# Tuning a minibinder against a DUF2442 protein

The starting design is a helical, 90-residue minibinder that rests its first two helices against a DUF2442 domain-containing protein from Hyphomicrobiales. All structures and shifts in binding described here come from computation, not experiment.

Target sequence: MGAGSSPRVRGELGKTPLARDPDEDRAVAVTPPVSAVAPWRLVAVEAVGETDLKVRFVDGLEGLVHMRDLIWSAKPGVFGALRDPAVFGRVYLERGAVTWPGEIDLAPNAMHDEIARNGYWTLR

Starting binder: QEKEEAIKDLKFRNDKLIRRAKKYENPEILINHVRFFLKLLEELPEDPKLNKYFKKIATIVKKGDSEELKKKLKELAKVLQELKKELEKQ

Predicted starting complex, target first:
């Protein structure tokens, strides 16, 4: 009846981790997480001022993206359209990536890498 | 299902890359988009036909030098057009 309870003698409160298989943590090392989430996916974006973004990723990382130098560079390509603040303000998320009307978007993996490293990403 | 949705996403992004390679875009920005596309392509289940295109594109951006990418824009566009046809068969 209470014979199984005698494990309480010492560390049987044995619920102590010491009674567990010491290889438990390593048993998962070779198997990728089944529920791994792509950390580069964005869940929020907000225009700040006329040329900055505040972003948050699915893994909780947050940061700023400074786009002034890219937008106002000599050869901004499609980003020149963002010189109009009304256009810049229409930023949204498409498939986890920062996007504007007109097929303008930013690679979210590069964004995540830079923000993880520096807390911000300055585009030139 | 999940593979089918990933293929649709790749088709969408492949079309955007083709247009960008033809439009001349900031090379640094373009190379970031190509690398993102390669990451997504690599996440598909193994497929020898798609792996061929992954390797071709990866070679084009291998150095990560945006100035080298400018020299290879026609080659990149050609490979992406071929990959588009393969993705349409999927």
């Amino acid at each position: 009846m209470g014979a199984g309870s005698s494990p309480r003698v010492r560390g049987e409160l044995g619920k102590t981790p010491l009674a567990r298989d010491p290889d438990e943590d390593r048993a998962v090392a070779v198997t990728p997480p089944v529920s791994a989430v792509a950390p580069w996916r964005l869940v929020a974006v907000e225009a700040v001022g006329e040329t900055d973004l505040k972003v948050r990723f699915v893994d909780g990382l947050e940061g700023l993206v400074h786009m002034r130098d890219l937008i106002w560079s000599a050869k901004p390509g499609v980003f020149g359209a963002l010189r109009d603040p009304a256009v810049f303000g229409r930023v949204y998320l498409e498939r986890g990536a920062v996007t504007w009307p007109g097929e303008i978007d930013l690679a979210p993996n590069a964004m995540h890498d830079e923000i993880a490293r520096n807390g911000y990403w300055t585009l030139r | 299902q999940e593979k089918e949705e990933a293929i649709k996403d790749l088709k969408f992004r492949n079309d955007k890359l083709i247009r960008r390679a033809k439009k001349y875009e900031n090379p640094e920005i373009l190379i970031n988009h190509v690398r993102f596309f390669l990451k997504l392509l690599e996440e598909l289940p193994e497929d020898p036909k798609l792996n061929k295109y992954f390797k071709k594109i990866a070679t084009i951006v291998k150095k990560g030098d945006s100035e080298e990418l400018k020299k290879k824009l026609k080659e990149l566009a050609k490979v992406l057009q071929e990959l588009k046809k393969e993705l349409e068969k999927q």

Helix 1 supplies charge pairs: D9 with target R95, K16 and R20 with target D105, and R19 with target E103. Helix 2 mostly supplies packing: I29 lies against target L70 and F79, and F36 and L40 against target W40, while H33 hydrogen-bonds to target D105. Residues not marked as the target's belong to the binder. Each step modifies the parent sequence, meaning the best design so far.

## Step 1: K16→N, F36→E

What happens when K16→N is paired with F36→E? Predicted affinity decreases sharply. K16 formed a salt bridge with target D105, and F36 covered target W40, P108 and N109. The variant cannot be placed reliably, so the likely explanation, losing both a charge pair and a packing ring, is an inference.

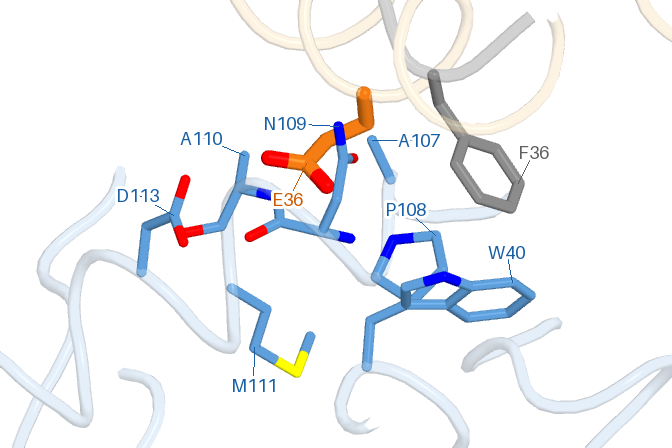
F36→E overlaid on the parent's pose, with the old side chain gray, the new one orange, and target residues including W40, P108 and N109 blue. In every panel, a dashed line is a polar contact in that particular model; the text goes by what most predictions agree on, which may be fewer bonds.

## Step 2: I29→N, K39→V

How do I29→N and K39→V fare? This is expected to be a much weaker binder, again without a dependable pose. K39 only grazed target W40 and N109, whereas I29 sat against target L70 and F79, a greasy patch that probably suits asparagine poorly.

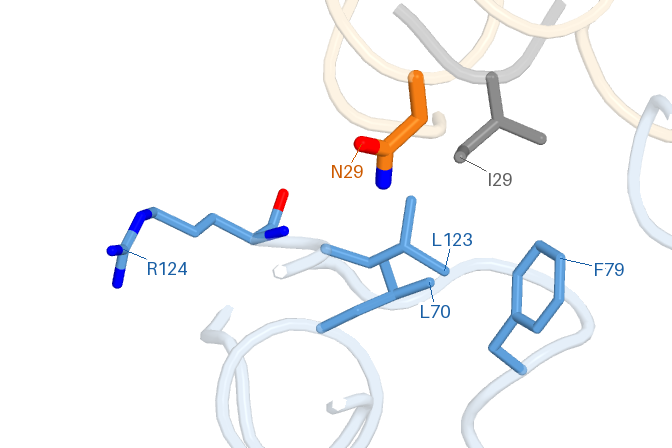
I29→N overlaid on the parent's pose, near target L70 and F79.

## Step 3: R35→N

Does R35→N alone make a difference? Predicted affinity increases, and the variant becomes the parent sequence. Both side chains merely brush target N109, so local contacts do not explain the gain. Elsewhere, R20 gains packing against target E103, and E25 against target G77.

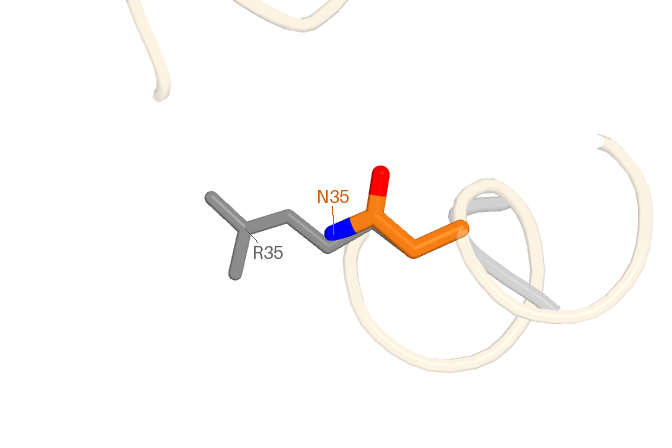
The binder's R35→N substitution.

## Step 4: R19→N, F36→S

What follows from R19→N with F36→S? Predicted affinity falls steeply. The salt bridge from position 19 to target E103 becomes a hydrogen bond, and S36 reaches target N109 but no longer W40 or P108. Either loss could contribute.

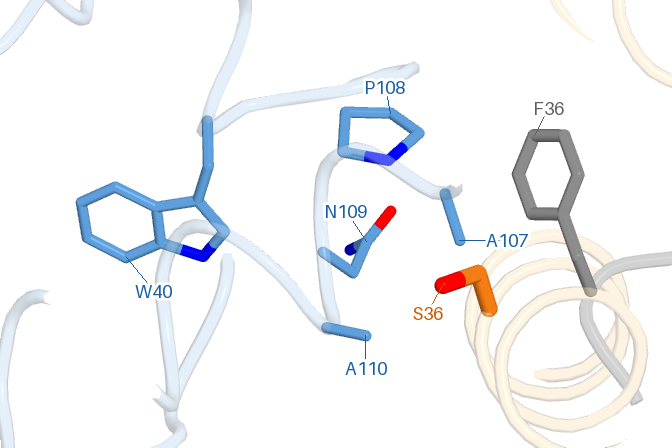
F36→S beside target W40, P108 and N109.

## Step 5: D9→Y, N32→L

How does the design respond to D9→Y and N32→L? A far weaker binder is expected. L32 keeps contact with target A110 and adds target W121, but Y9 only leans on target R95, where aspartate paired with its charge. The added packing apparently fails to make up for what is lost.

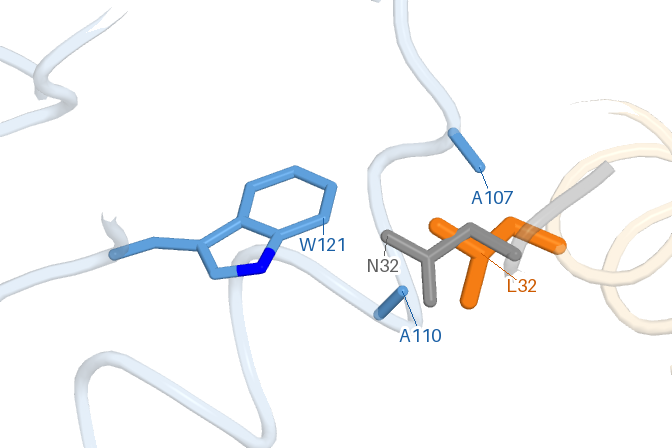
N32→L near target A107, A110 and W121.

## Step 6: F12→H, R13→F

What about F12→H together with R13→F? Predicted affinity is about unchanged, and the parent sequence stays. H12 lies along target E94 and R95 as F12 did. F13 trades a hydrogen bond to the backbone of target R95 for packing against target R95 and A97. New salt bridges, from E5 to target R95 and D9 to target R41, may offset any cost.

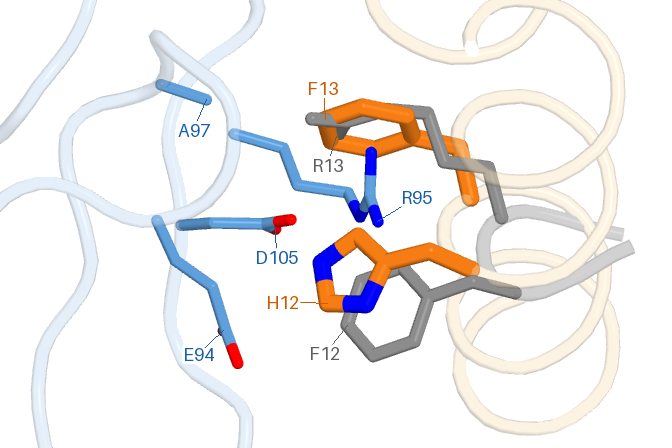
R13→F and F12→H with target E94, R95, A97 and D105.

## Step 7: N32→D, D47→Y

Where do N32→D and D47→Y lead? Expected binding stays roughly level, and neither is kept. D32 rests on target A110 like the similarly sized asparagine, and loop position 47 makes no lasting target contact in either form.

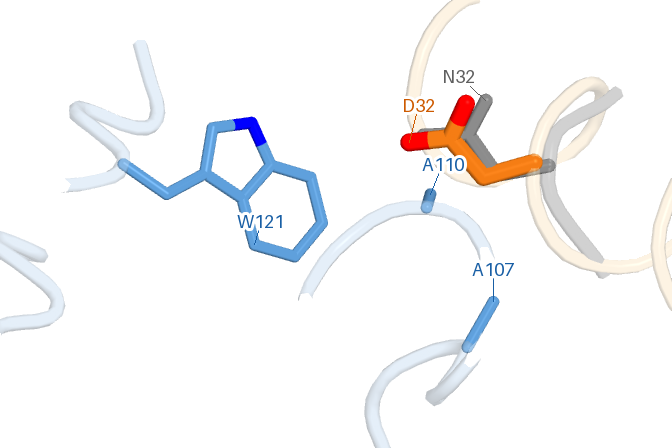
N32→D near target A107, A110 and W121.

## Step 8: K8→F, R20→M, I29→A, E43→D

What do K8→F, R20→M, I29→A and E43→D do together? Predicted affinity decreases greatly. F8 finds target R95, but M20 loses arginine's hold on target E103, A29 offers target F79 less surface, and D43 loses a faint touch on target W40. Their effects cannot be separated here.

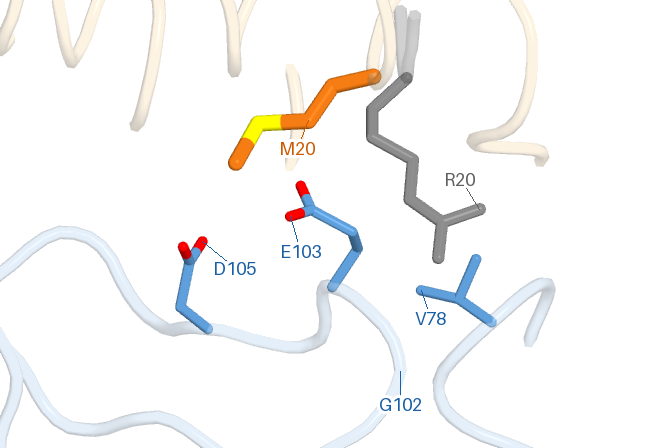
R20→M near target V78, E103 and D105.

## Step 9: R20→P, L40→E

How does R20→P combine with L40→E? The result is expected to be a much weaker binder. E40 swaps packing on target W40 for a salt bridge with target R41. P20 lets go of target E103, and proline, lacking a backbone NH, may also distort helix 1.

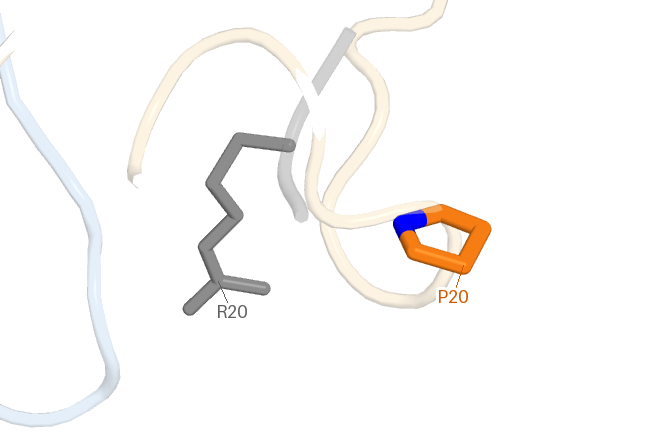
R20→P, with the parent binder overlaid on the variant's pose.

## Step 10: K16→R, F36→H, L41→I, K89→A

What comes of K16→R, F36→H, L41→I and K89→A? A stronger binder is expected, and all four enter the parent sequence. R16 keeps lysine's salt bridges to target E94 and D105 and adds target E103, plausibly because its broad charged group can span the acidic cluster. H36 preserves ring packing on target W40, P108 and N109 while hydrogen-bonding to the last. Positions 41 and 89 lie off the interface. No single substitution can claim the gain.

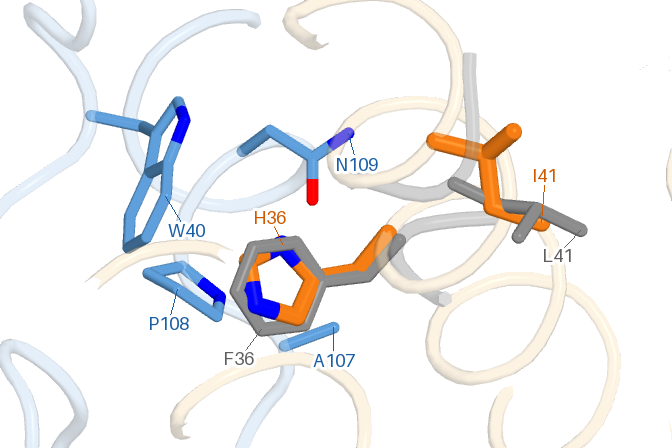
F36→H and L41→I, with target W40, P108 and N109.

## Step 11: R20→M

What does R20→M do by itself? Predicted affinity decreases. R20 lay against target V78 and E103 and hydrogen-bonded to the latter's backbone. Methionine's side chain cannot donate that bond, and here it only skims target D105. R16 also loses its salt bridge to target E103.

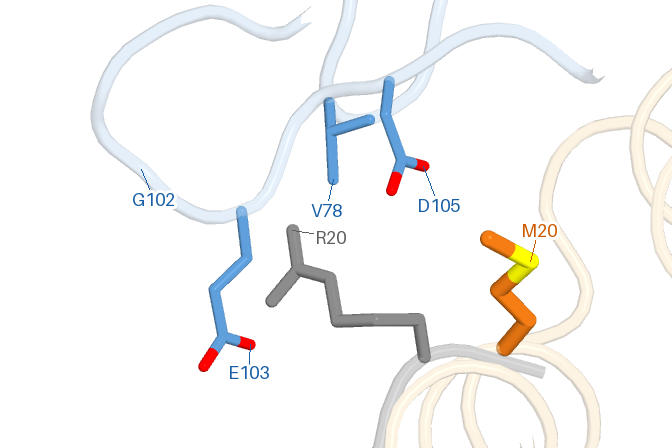
R20→M beside target V78, E103 and D105.

## Step 12: R20→M, Y53→F

And if R20→M comes with Y53→F? Predicted affinity increases, so both join the parent sequence. This time M20 nestles against target V78 and E103, while K23 gains packing on target V78 and I29 on target L70. Y53→F is the only difference from step 11, yet this helix 3 position has no stable target contact. It may act indirectly, through how the helices sit together.

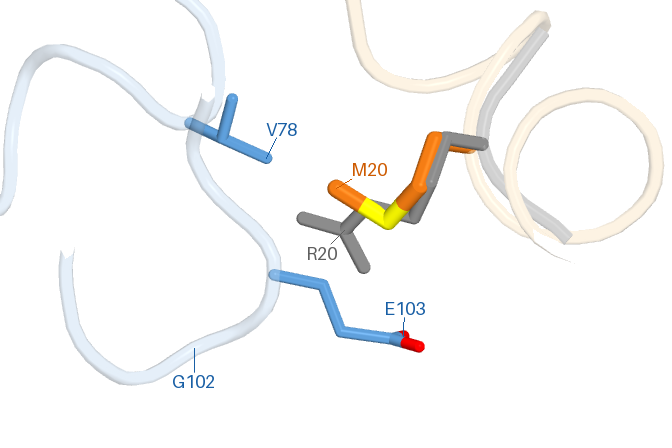
R20→M with target V78, G102 and E103.

## Step 13: K39→D

How does K39→D play out? Predicted affinity drops sharply. Lysine scarcely met target W40 and N109, and aspartate now hydrogen-bonds to target N109. However, H36 loses its own bond to that residue, D9 its bridge to target R41, and I29 its packing on target L70. The new bond seems a poor trade.

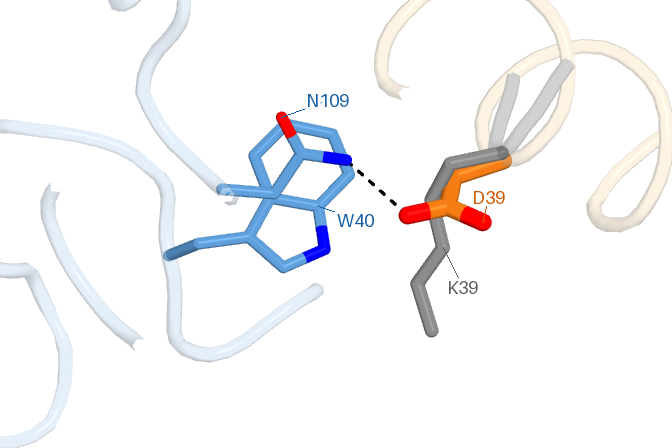
K39→D beside target W40 and N109.

## Step 14: R13→F

What happens with R13→F on its own? The variant is expected to be a far weaker binder. F13 touches target A97 and P108 but gives up a salt bridge to target D105 and a hydrogen bond to the backbone of target E94. R13 had neither in the parent sequence of step 6, which may be why replacing it was tolerated there.

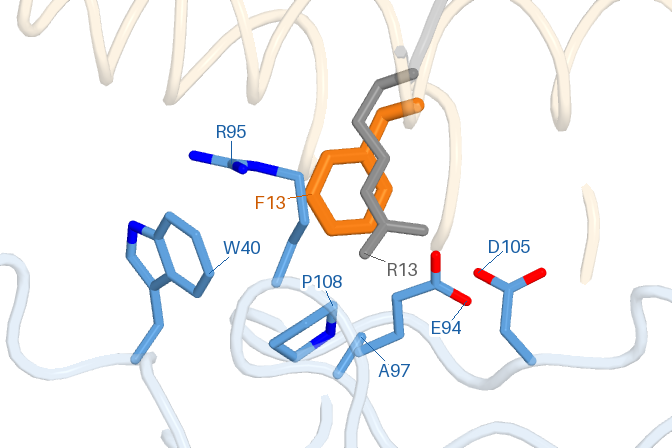
R13→F among target E94, A97, D105 and P108.

## Step 15: A6→Q

Does A6→Q change anything? It brings a large decrease in predicted affinity. Neither residue holds a target contact, so the cause is unclear. Further along the helix, R16 loses its bridge to target E103, and M20 comes away from target V78 and E103.

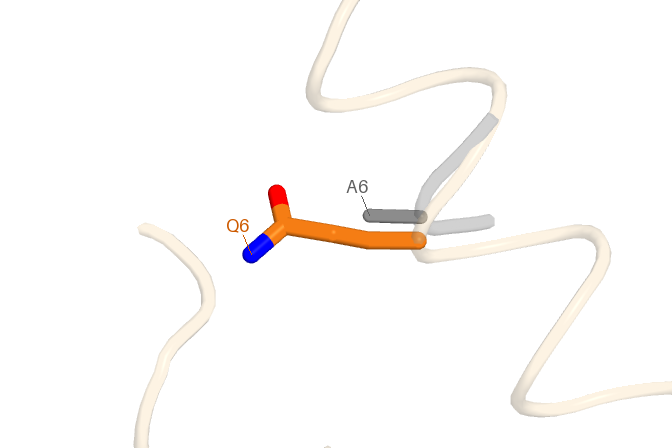
The binder's A6→Q substitution.

## Step 16: E25→W, H36→M

What results from E25→W plus H36→M? Much weaker binding is predicted. W25 abandons glutamate's contacts with target K75 and G77. M36 still covers the patch around target W40 but lacks histidine's hydrogen bond to target N109. Both losses may matter.

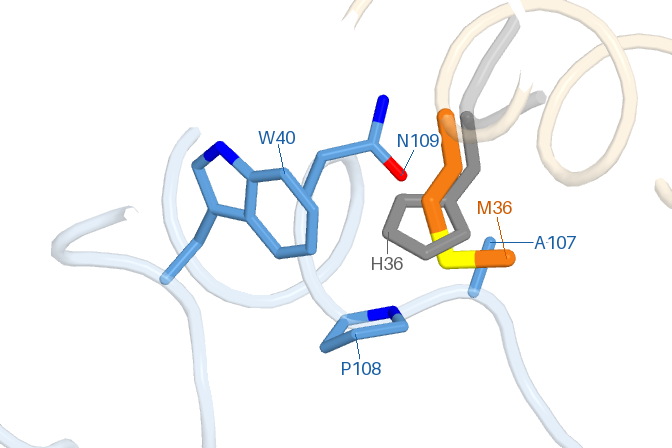
H36→M beside target W40, A107, P108 and N109.

## Step 17: K8→F, F12→W, E25→Y, I29→V

How do K8→F, F12→W, E25→Y and I29→V fare as a set? Predicted affinity decreases steeply. F8 meets target R95, W12 stays on target E94 and R95, and Y25 moves to target V78, F79 and the backbone of D105. Meanwhile, the shorter V29 misses target L70, and D9 and R13 lose their bridges to target R41 and D105, respectively. Aromatic bulk appears not to compensate.

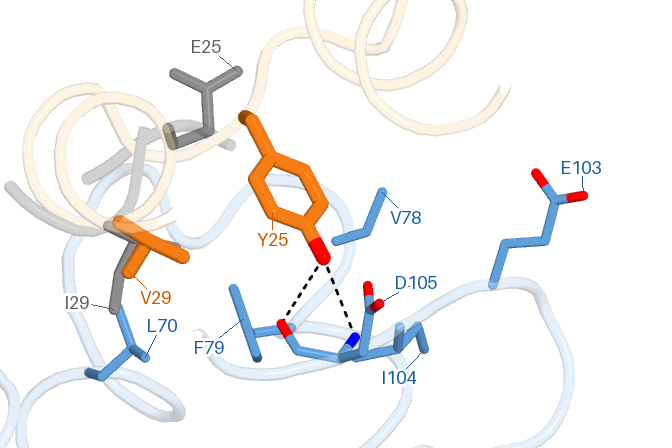
E25→Y and I29→V near target L70, V78, F79 and D105, with the parent binder overlaid on the variant's pose.

## Step 18: A6→Q, N32→D

What if A6→Q accompanies N32→D? A much weaker binder is expected. D32 remains on target A110 and Q6 stays off the target, but R13, R16 and M20 each lose contacts. Steps 7 and 15 point to A6→Q as the likelier cause.

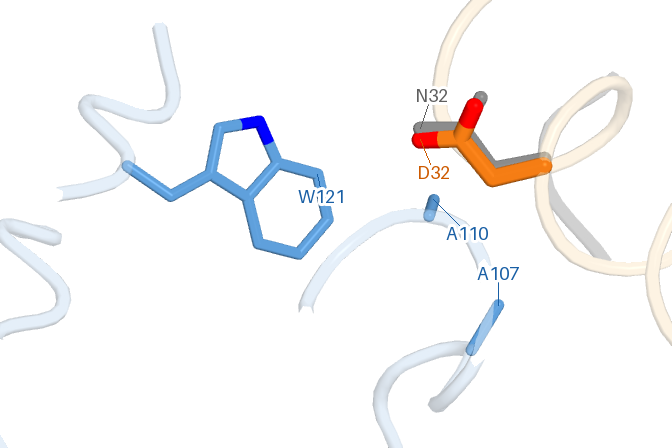
N32→D beside target A107, A110 and W121.

## The resulting design

The best design comes from step 12 and carries K16→R, R20→M, R35→N, F36→H, L41→I, Y53→F and K89→A. It is expected to be a far stronger binder than the start, and its interface is modelled with confidence.

Final binder: QEKEEAIKDLKFRNDRLIRMAKKYENPEILINHVNHFLKLIEELPEDPKLNKFFKKIATIVKKGDSEELKKKLKELAKVLQELKKELEAQ

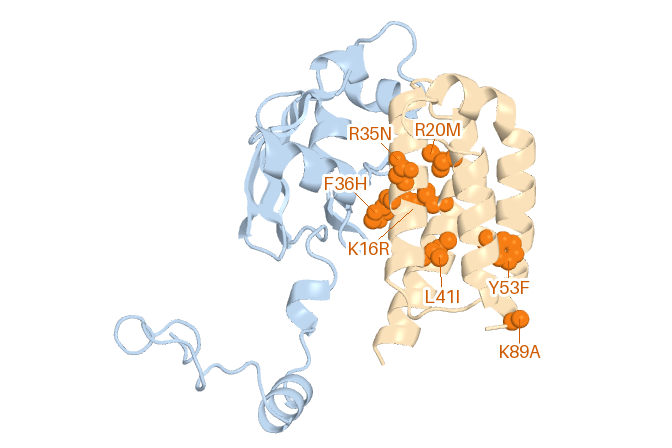
The final complex, with the target pale blue, the binder pale orange, and side chains that differ from the start as orange spheres.

## What this target wants

On helix 1, the predictions favor complementary charges: D9 for target R41 and R95, and arginines at 13, 16 and 19 for the target's acidic E94, E103 and D105. A ring at 12 rests alongside. Methionine at 20 fits against target V78 and E103, but is favored only together with F53.

On helix 2, they favor a hydrophobic I29 spanning target L70 and F79, a small polar residue at 32, H33 bonded to target D105, and L40 against target W40. Position 36 appears to suit a ring, with histidine also bonding to target N109.

The predictions argue against proline at 20, aspartate at 39, glutamine at 6, and trading established salt bridges for aromatic packing. Even positions that never touch the target deserve care, since changing them can shift the modelled interface.